# Reading a Helical Minibinder Against UPF0102 Protein CAK88_00210

The target is UPF0102 protein CAK88_00210 from Verrucomicrobiota; the chain modelled here may be one domain of it. The binder is an 82-residue helical minibinder. All structures and verdicts below are computed, with no laboratory measurement behind them.

Target sequence: MVQSHTSQPSTPMALVAFIVAHFSRYLNSRCRLTHRNGERWSPQEVGNYGERIACAWLRAQRTKVLYRNYRAAQGGEVDIVARQGDLLLFIEVKTRRAGGVGRPLDAVNSAKLELIERGANSWLKLLKNRRMPWRFDVIEIILTEGEKPHVNRVENVL

Starting binder sequence: DLRRKIAVAAALLPLALKAIALGKRFDRARDDGEDYSPVRREFIATVERVLSFLRENRSLIEPEDYDYFSSKFSGDLREARA

Structure prediction before any mutation:
Amino acid sequence: MVQSHTSQPSTPMALVAFIVAHFSRYLNSRCRLTHRNGERWSPQEVGNYGERIACAWLRAQRTKVLYRNYRAAQGGEVDIVARQGDLLLFIEVKTRRAGGVGRPLDAVNSAKLELIERGANSWLKLLKNRRMPWRFDVIEIILTEGEKPHVNRVENVL
Amino acid sequence: DLRRKIAVAAALLPLALKAIALGKRFDRARDDGEDYSPVRREFIATVERVLSFLRENRSLIEPEDYDYFSSKFSGDLREARA
Repeated sequence: MVQSHTSQPSTPMALVAFIVAHFSRYLNSRCRLTHRNGERWSPQEVGNYGERIACAWLRAQRTKVLYRNYRAAQGGEVDIVARQGDLLLFIEVKTRRAGGVGRPLDAVNSAKLELIERGANSWLKLLKNRRMPWRFDVIEIILTEGEKPHVNRVENVL
Repeated sequence: DLRRKIAVAAALLPLALKAIALGKRFDRARDDGEDYSPVRREFIATVERVLSFLRENRSLIEPEDYDYFSSKFSGDLREARA
């Protein structure tokens, strides 16, 4: 019987990074989606929390977060702009409470995709280097009161 | 060399863990409606020490790891100051 091997850090600093990511205040903490007075968080509060989780998760994947909530002058928008090596990532974050219906892709309509594409093209123009490879991804954040966040990534949505 | 890289990693770890613990205390105090100003100040100061340490030792930190720490703690700083 062949057992799976765990991934191990290759350098002393990579070990520190692994430990720090494990103790992340957004990834390793049980969700608290209720105000002290007993009221549930609004959809906006849940969404903002989900974006912070997505950034922490991306960083733990060795992905550099370059910008959050980019809005181009001509109306394009991108939730997260990130870079993994030479690959530029434009990321939409979809956050929901557990027990919701549908999938993140089911909730991303053609008008939203146009806004994201417009934002991505605007970002690329700012770099003056149109040859950089890029991709559009969706990160789904599923939140359950009292549990650690659950993160799914759907690559190359366009 | 490896010995210097080990020394940098060993020095960073307790400082980074302190920053993480302070961040959790700050979040808890803020969410509970407590006076979070003292813990917020200590959190910010500790994060700034992490960032300074990273810059001072940049040549002994692999680029991918430097980018991770710098991005994480710069993000923490921006959030704490908001």

In the starting model, binder helix 1 runs along a greasy target surface. Its L2, I6 and A9 meet target P12, L12 and L13 reach V16, and I20 reaches V20 and F23. Helix 3 lies alongside, with Y68 and F69 covering A17 and V20. Around this core, binder acids face target arginines: D27 and D76 pair with R25, D65 with R62, and E79 with R68. Helix 2 adds F43 against R25.

Each candidate below is judged against the parent, meaning the best design so far. A candidate that improves on the parent replaces it; otherwise the parent stays.

## E79Q

Binder E79, on helix 3, hydrogen-bonds to target Y26 and forms a salt bridge with R68. The change keeps the side chain's size but removes its charge. Good or bad for binding?

Prediction: Bad. The candidate is worse, and the parent stays.

Q79 has no lasting target contact, and the binder shifts in its modelled pose. I20 loses F23, D32 loses its packing on R36, and F43 loses R25. A neutral amide cannot replace the salt bridge, which probably contributes to the fall.

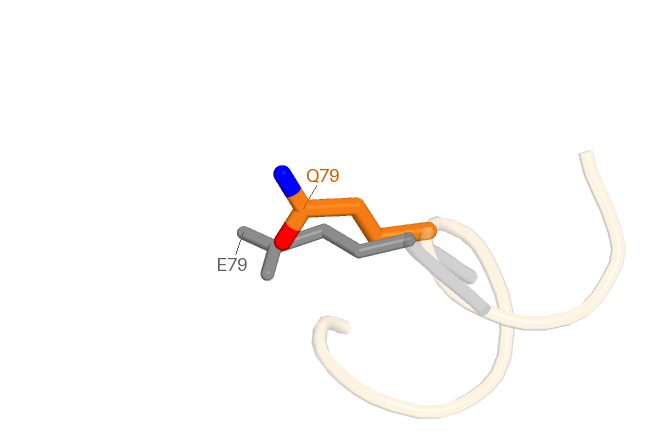
E79Q, with the old binder laid onto the new pose; the old side chain is gray and the new one orange, and no target residue is close enough to be drawn. Throughout, dashed lines are the polar contacts of just the one model drawn; the text counts only contacts that most of the models share.

## D65L/Y68M

On helix 3, D65 pairs with target R62, hydrogen-bonds to the backbone of A14 and touches M13. Y68 covers A17, V20, A21 and R59, and bonds to the backbone of A21. Compare this candidate with the parent: which binds the target more tightly?

Prediction: The parent does, by a wide margin, and it stays.

The model finds no dependable placement for the candidate, so new contacts cannot be read. Leucine cannot make the salt bridge of D65, and methionine lacks tyrosine's ring and hydroxyl. Either loss may matter; the pair does not separate them.

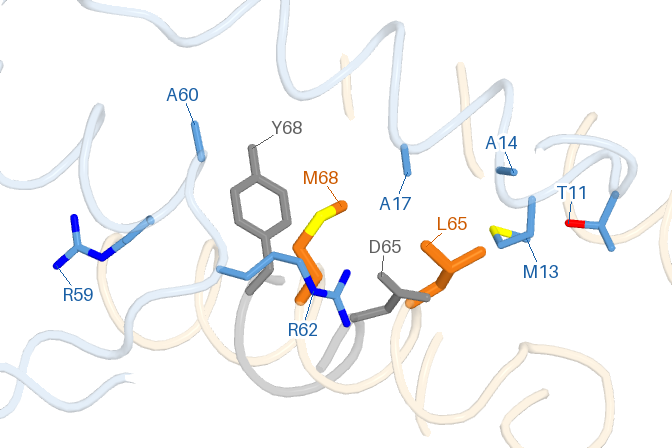
D65L/Y68M, drawn with target residues T11, M13, A14, A17, R59, A60 and R62.

## D65W

Here D65 changes alone, giving up the same links to target R62, A14 and M13 for a large aromatic ring. If we make this change, do we lose affinity?

Prediction: Yes, affinity falls heavily. The parent stays.

Again no placement can be trusted. Tryptophan is bulky and carries no negative charge, so it probably fails to replace an acid that faces an arginine.

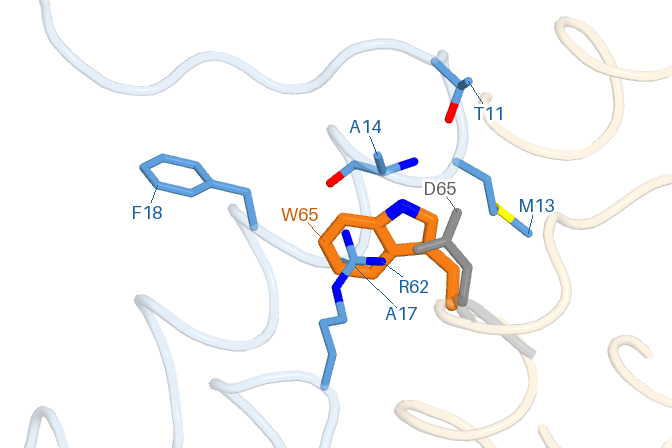
D65W, laid onto the earlier design's pose, with target residues T11, M13, A14, A17, F18 and R62.

## E62D

Binder E62 sits in the loop before helix 3 and rests against target T11. Aspartate keeps the charge on a shorter side chain. Is this a gain-of-affinity substitution?

Prediction: No, it reduces affinity greatly. The parent stays.

The modelled pose is unreliable. The shorter reach may cost the touch on T11, but that modest contact does not explain so large a fall.

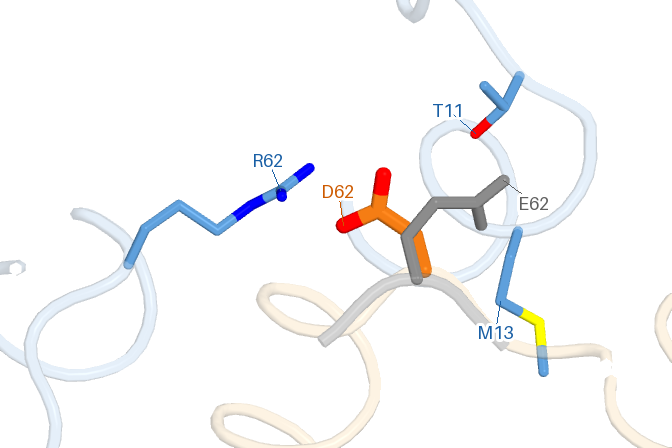
E62D, laid onto the earlier design's pose, with target residues T11, M13 and R62.

## L2F

L2, near the start of helix 1, rests against target P12. Phenylalanine is also hydrophobic, but larger. Does the change compromise recognition of the target?

Prediction: No, recognition is essentially unaffected. With no gain, the parent stays.

F2 makes no lasting contact, yet little is lost. Position 2 probably contributes little, since I6 and A9 also cover P12 in the parent.

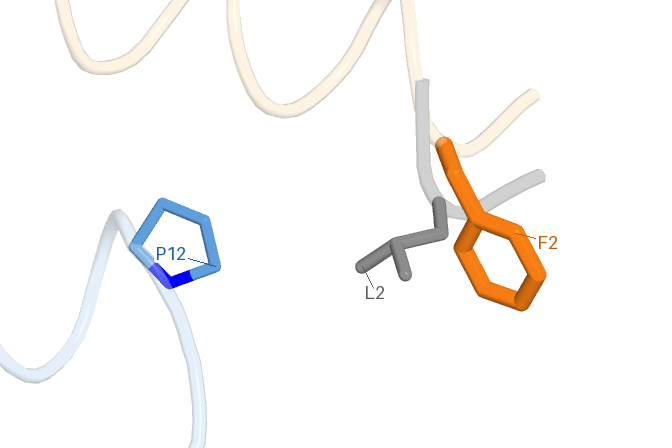
L2F, drawn with target residue P12.

## L12K

L12, in the middle of helix 1, is buried against target M13 and V16. The change puts a positive charge there. Good or bad for binding?

Prediction: Bad, and severely so. The parent stays.

No trustworthy pose emerges. The likely reason is that a charged lysine is poorly suited to a greasy patch formed by methionine and valine.

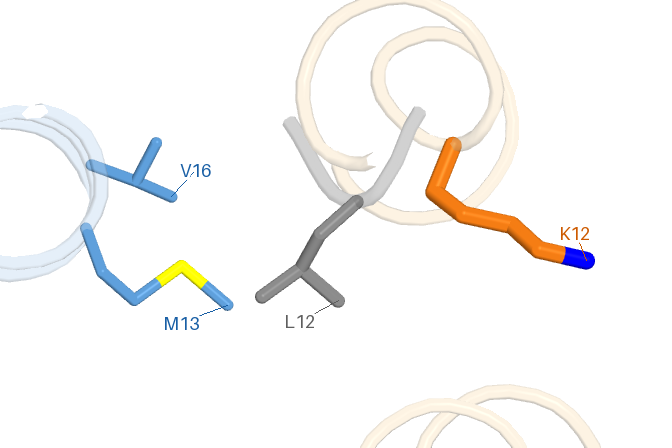
L12K, laid onto the earlier design's pose, with target residues M13 and V16.

## K72F

K72, on helix 3, lies against target V20. The change swaps a charged chain for an aromatic ring. Compare the candidate with the parent: which binds more tightly?

Prediction: The K72F candidate, by a wide margin. It becomes the new parent.

F72 covers V20, S24 and Y26, and its backbone hydrogen-bonds to Y26. The pose shifts: K24 gains a bond to the backbone of F23 and R30 settles against R32, while D32 loses R32 and R36, and E62 loses T11. The broad hydrophobic ring probably suits V20 and Y26 better than lysine does.

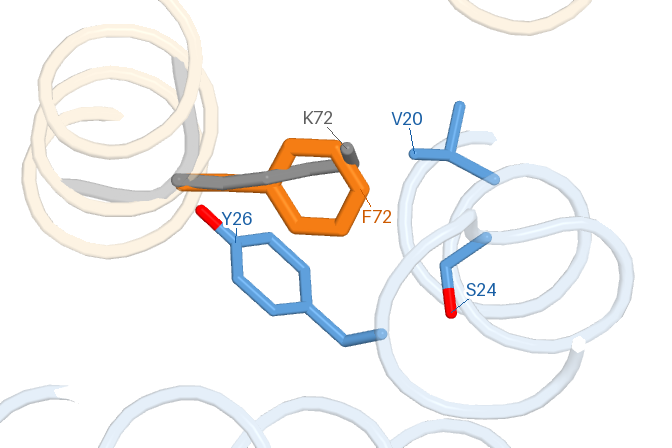
K72F, with the old binder laid onto the new pose and target residues V20, S24 and Y26.

## Y36D/E79Q

In the new parent, binder Y36 on helix 2 only grazes target R36, while E79 now pairs with R25. This candidate adds an acid at 36 and removes one at 79. If we make both changes, do we lose affinity?

Prediction: No, we gain it. This candidate becomes the parent.

D36 forms a salt bridge with target R36, a natural match of opposite charges. Q79 has only light contact with R25, Y26, W41, Y49 and R52, and A82 loses its backbone bond to R36. The new salt bridge is a plausible source of the gain, but the changes came together, so neither earns the credit alone.

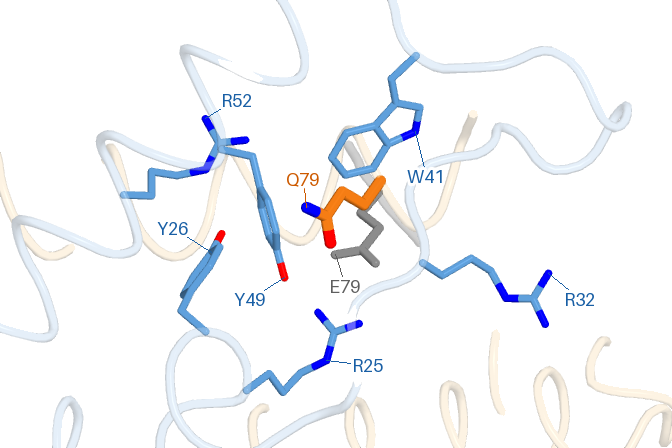
E79Q, from the Y36D/E79Q candidate, with target residues R25, Y26, R32, W41, Y49 and R52.

## I6R

I6, on helix 1, rests against target P12. Arginine is longer and charged. Is this a gain-of-affinity substitution?

Prediction: No, affinity is about unchanged. The parent stays.

R6 still lies against P12, probably through the carbon part of its long chain. Elsewhere D27 gains a hydrogen bond to S29, while L17 loses F23.

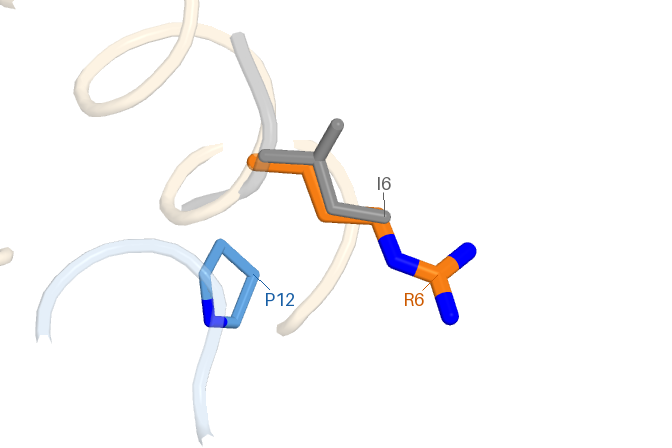
I6R, drawn with target residue P12.

## D27M

D27, on helix 1, forms a salt bridge with target R25. Methionine is neutral and hydrophobic. Does the change compromise recognition?

Prediction: Yes, recognition is compromised. The parent stays.

M27 turns to R32 instead. Q79 gains a bond to R25, but G23 and F43 lose their contacts with that arginine, and L17 loses F23. The missing negative charge beside R25 is the likely cost.

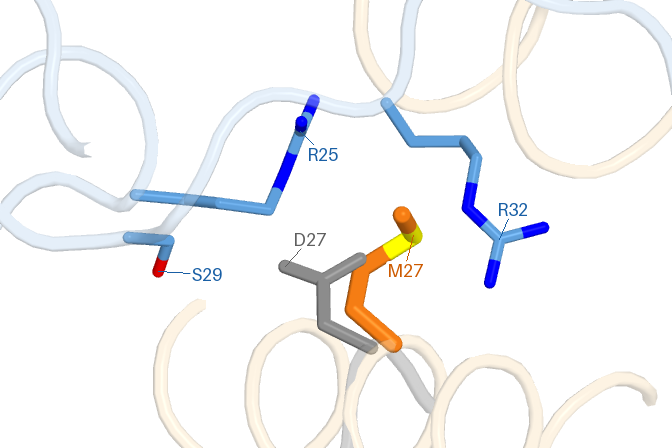
D27M, drawn with target residues R25, S29 and R32.

## D65Q/F69H

In this parent, D65 pairs with target R59 and touches M13. F69 is buried against M13, V16, A17 and V20. Both become polar and uncharged or weakly basic. Good or bad for binding?

Prediction: Bad, by a large step. The parent stays.

Q65 touches M13 and A14 but loses the salt bridge; H69 loses V20. E62 regains T11 and Q79 bonds to R25, while I6, L17 and G23 lose contacts. The lost charge pairing may weigh heavily, though the blame cannot be divided here.

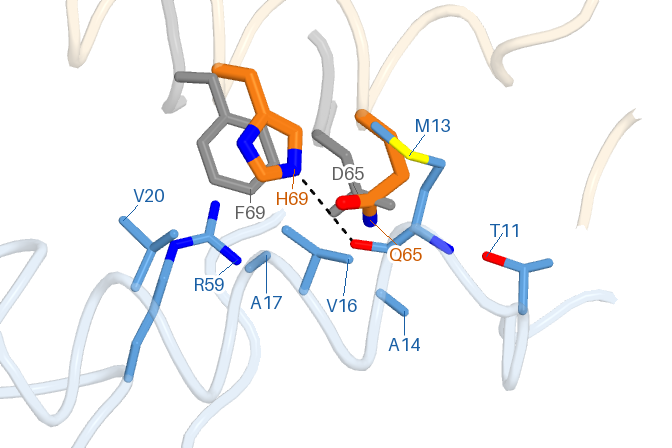
D65Q/F69H, drawn with target residues T11, M13, A14, V16, A17, V20 and R59.

## F43S/R78E

F43, on helix 2, rests against target R25. R78, on helix 3, sits near R52, positive beside positive. Compare the candidate with the parent: which binds more tightly?

Prediction: The parent does, by far, and it stays.

No reliable pose remains to read. Serine is too small to replace phenylalanine's surface, which may hurt; an acid near R52 would not be expected to. The contacts leave the size of the fall unexplained.

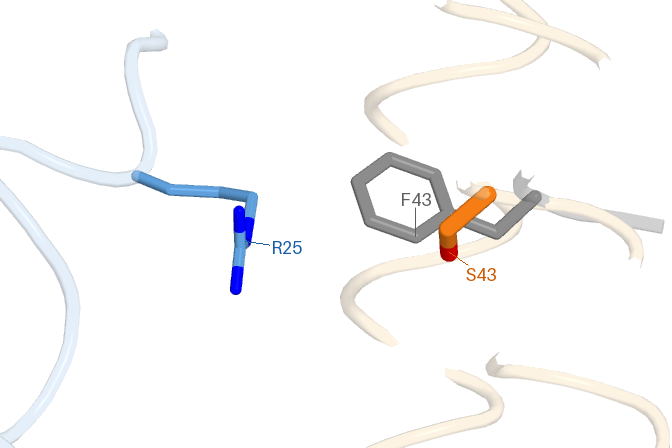
F43S, from the F43S/R78E candidate, laid onto the earlier design's pose with target residue R25.

## L13F

L13, on helix 1, is buried against target V16 and I19. Phenylalanine stays hydrophobic but takes more room. If we make this change, do we lose affinity?

Prediction: Yes, affinity falls. The parent stays.

F13 keeps both contacts, but L12 loses V16, L17 loses F23 and G23 loses its backbone bond to R25. The larger ring may disturb how its neighbors fit.

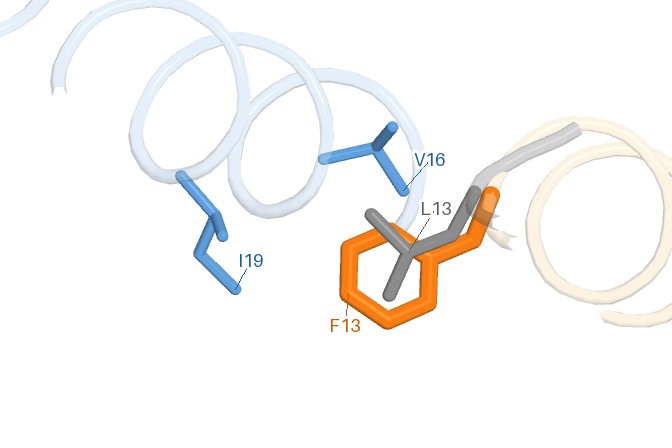
L13F, drawn with target residues V16 and I19.

## R78F

R78 still sits near target R52, like charge beside like charge. The change replaces it with an aromatic ring. Is this a gain-of-affinity substitution?

Prediction: Yes, affinity improves. R78F becomes the parent.

F78 rests against H35, W41 and E45, and the backbone of S71 gains a bond to R52. An aromatic side chain probably suits the rings of H35 and W41, and the change also removes a positive charge near R52.

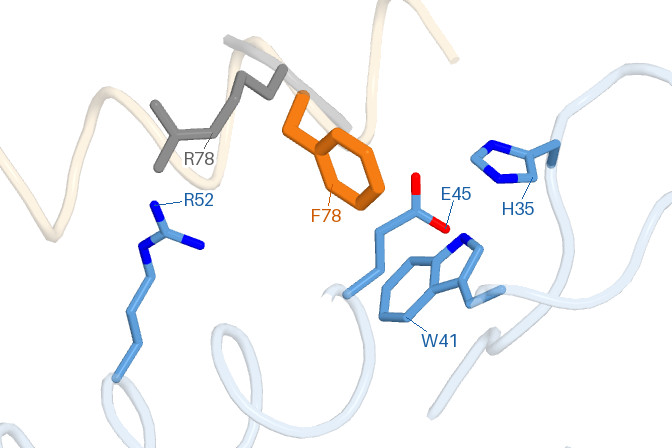
R78F, drawn with target residues H35, W41, E45 and R52.

## V8T/F69H

V8, on helix 1, only brushes target M13. F69 is again buried against M13, V16, A17 and V20. Does this pair compromise recognition?

Prediction: No, recognition is about the same. The parent stays.

T8 still brushes M13, and H69 keeps V16 and A17. E62 and D65 both gain contact with T11, which may offset what H69 gives up.

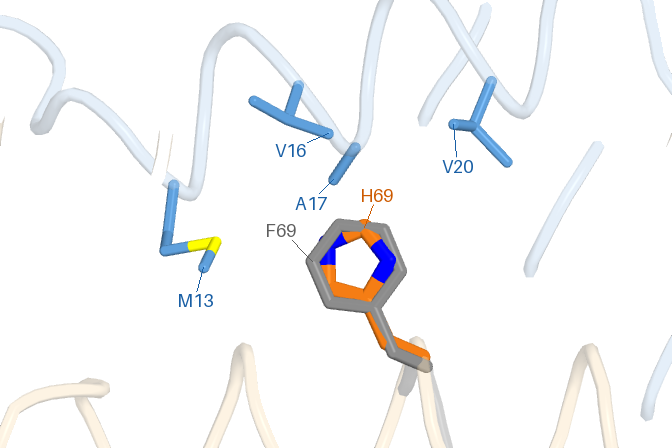
F69H, from the V8T/F69H candidate, with target residues M13, V16, A17 and V20.

## D31K/E64Q

D31, on helix 1, pairs with target R32. E64, on helix 3, pairs with K64, touches K64 and L66, and bonds to R59 through its backbone. Both changes remove an acid. Good or bad for binding?

Prediction: Neither good nor bad. The parent stays.

K31 ends up near target R30, an unfavorable match of charges, while Q64 keeps L66 and the backbone bond to R59. The lost salt bridges would suggest a penalty, so the contacts do not explain the even result.

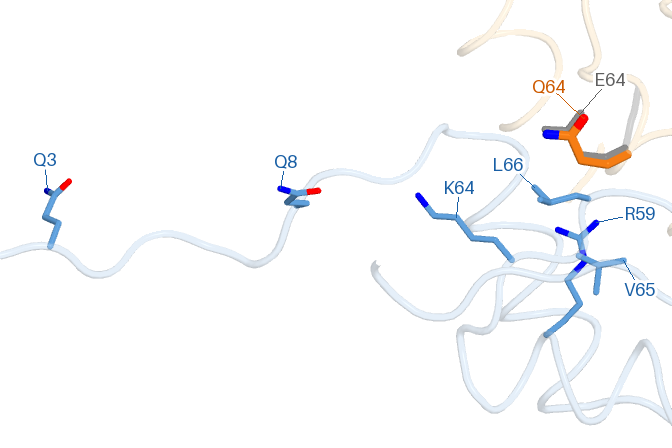
E64Q, from the D31K/E64Q candidate, with target residues Q3, Q8, R59, K64, V65 and L66.

## D76N

D76, on helix 3, forms a salt bridge with target R25. Asparagine is similar in size but neutral. Compare the candidate with the parent: which binds more tightly?

Prediction: Neither; they look equivalent. The parent stays.

N76 hydrogen-bonds to Y26 instead, and D27 gains a bond to S29, while K24 loses its packing on R25. The new polar contacts may compensate for the lost charge pairing.

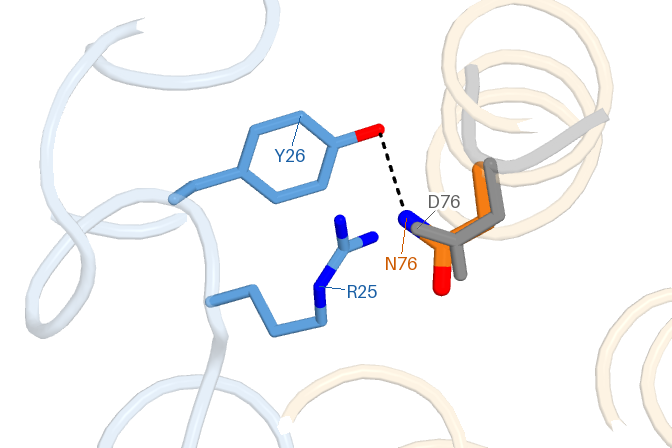
D76N, drawn with target residues R25 and Y26.

## D27R/E62R

D27 again pairs with target R25, while loop residue E62 has no lasting contact in this parent. Both acids become arginines. If we make these changes, do we lose affinity?

Prediction: Yes, affinity falls sharply. The parent stays.

R27 lies against R25, and R62 reaches Q8 and T11. I6 loses P12, G23 loses R25 and K24 loses F23. Positive charge facing R25 is a likely problem, though E62R may share the blame.

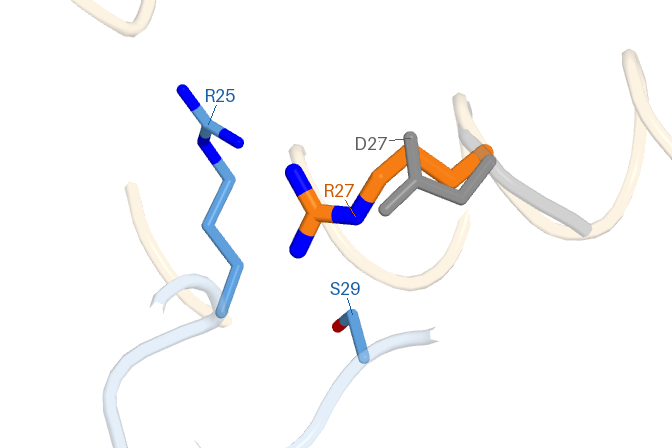
D27R, from the D27R/E62R candidate, with target residues R25 and S29.

## The design that stands

The best design overall carries K72F, Y36D, E79Q and R78F, and is predicted to be far better than the start.

Final binder sequence: DLRRKIAVAAALLPLALKAIALGKRFDRARDDGEDDSPVRREFIATVERVLSFLRENRSLIEPEDYDYFSSFFSGDLFQARA

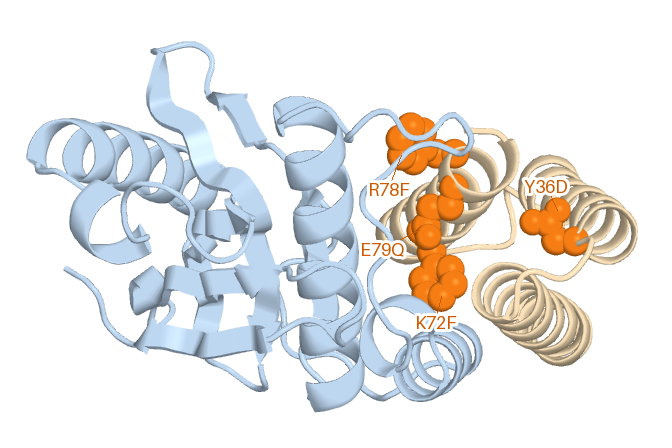
The whole final complex, with the target pale blue, the binder pale orange, and the side chains that differ from the start shown as orange spheres.

## What this target wants from a binder

The predictions favor a hydrophobic helix 1 along target P12 to V20. L12 should stay greasy and L13 should not grow to phenylalanine, whereas positions 2 and 6 are forgiving. On helix 3, aromatic rings are favored at 72, over V20 and Y26, and at 78, beside H35 and W41. F69 tolerates histidine when paired with V8T, but not when paired with D65Q.

The target's arginines favor acids, but not equally everywhere. D65 looks worth keeping: every candidate that replaces it falls far. D27 also looks valuable opposite R25, and D36 is a promising partner for target R36, though it was tried only with E79Q. D76 accepts asparagine, and D31 and E64 can change together without clear cost. Glutamine at 79 depends on context, failing alone in the starting design but present in the best one.

The predictions advise against charge in the greasy center, and against losing the acid at 27 or 65. E62 deserves caution even though its contacts do not show why. Y68 and F43 were changed only alongside other residues, so their own worth remains open.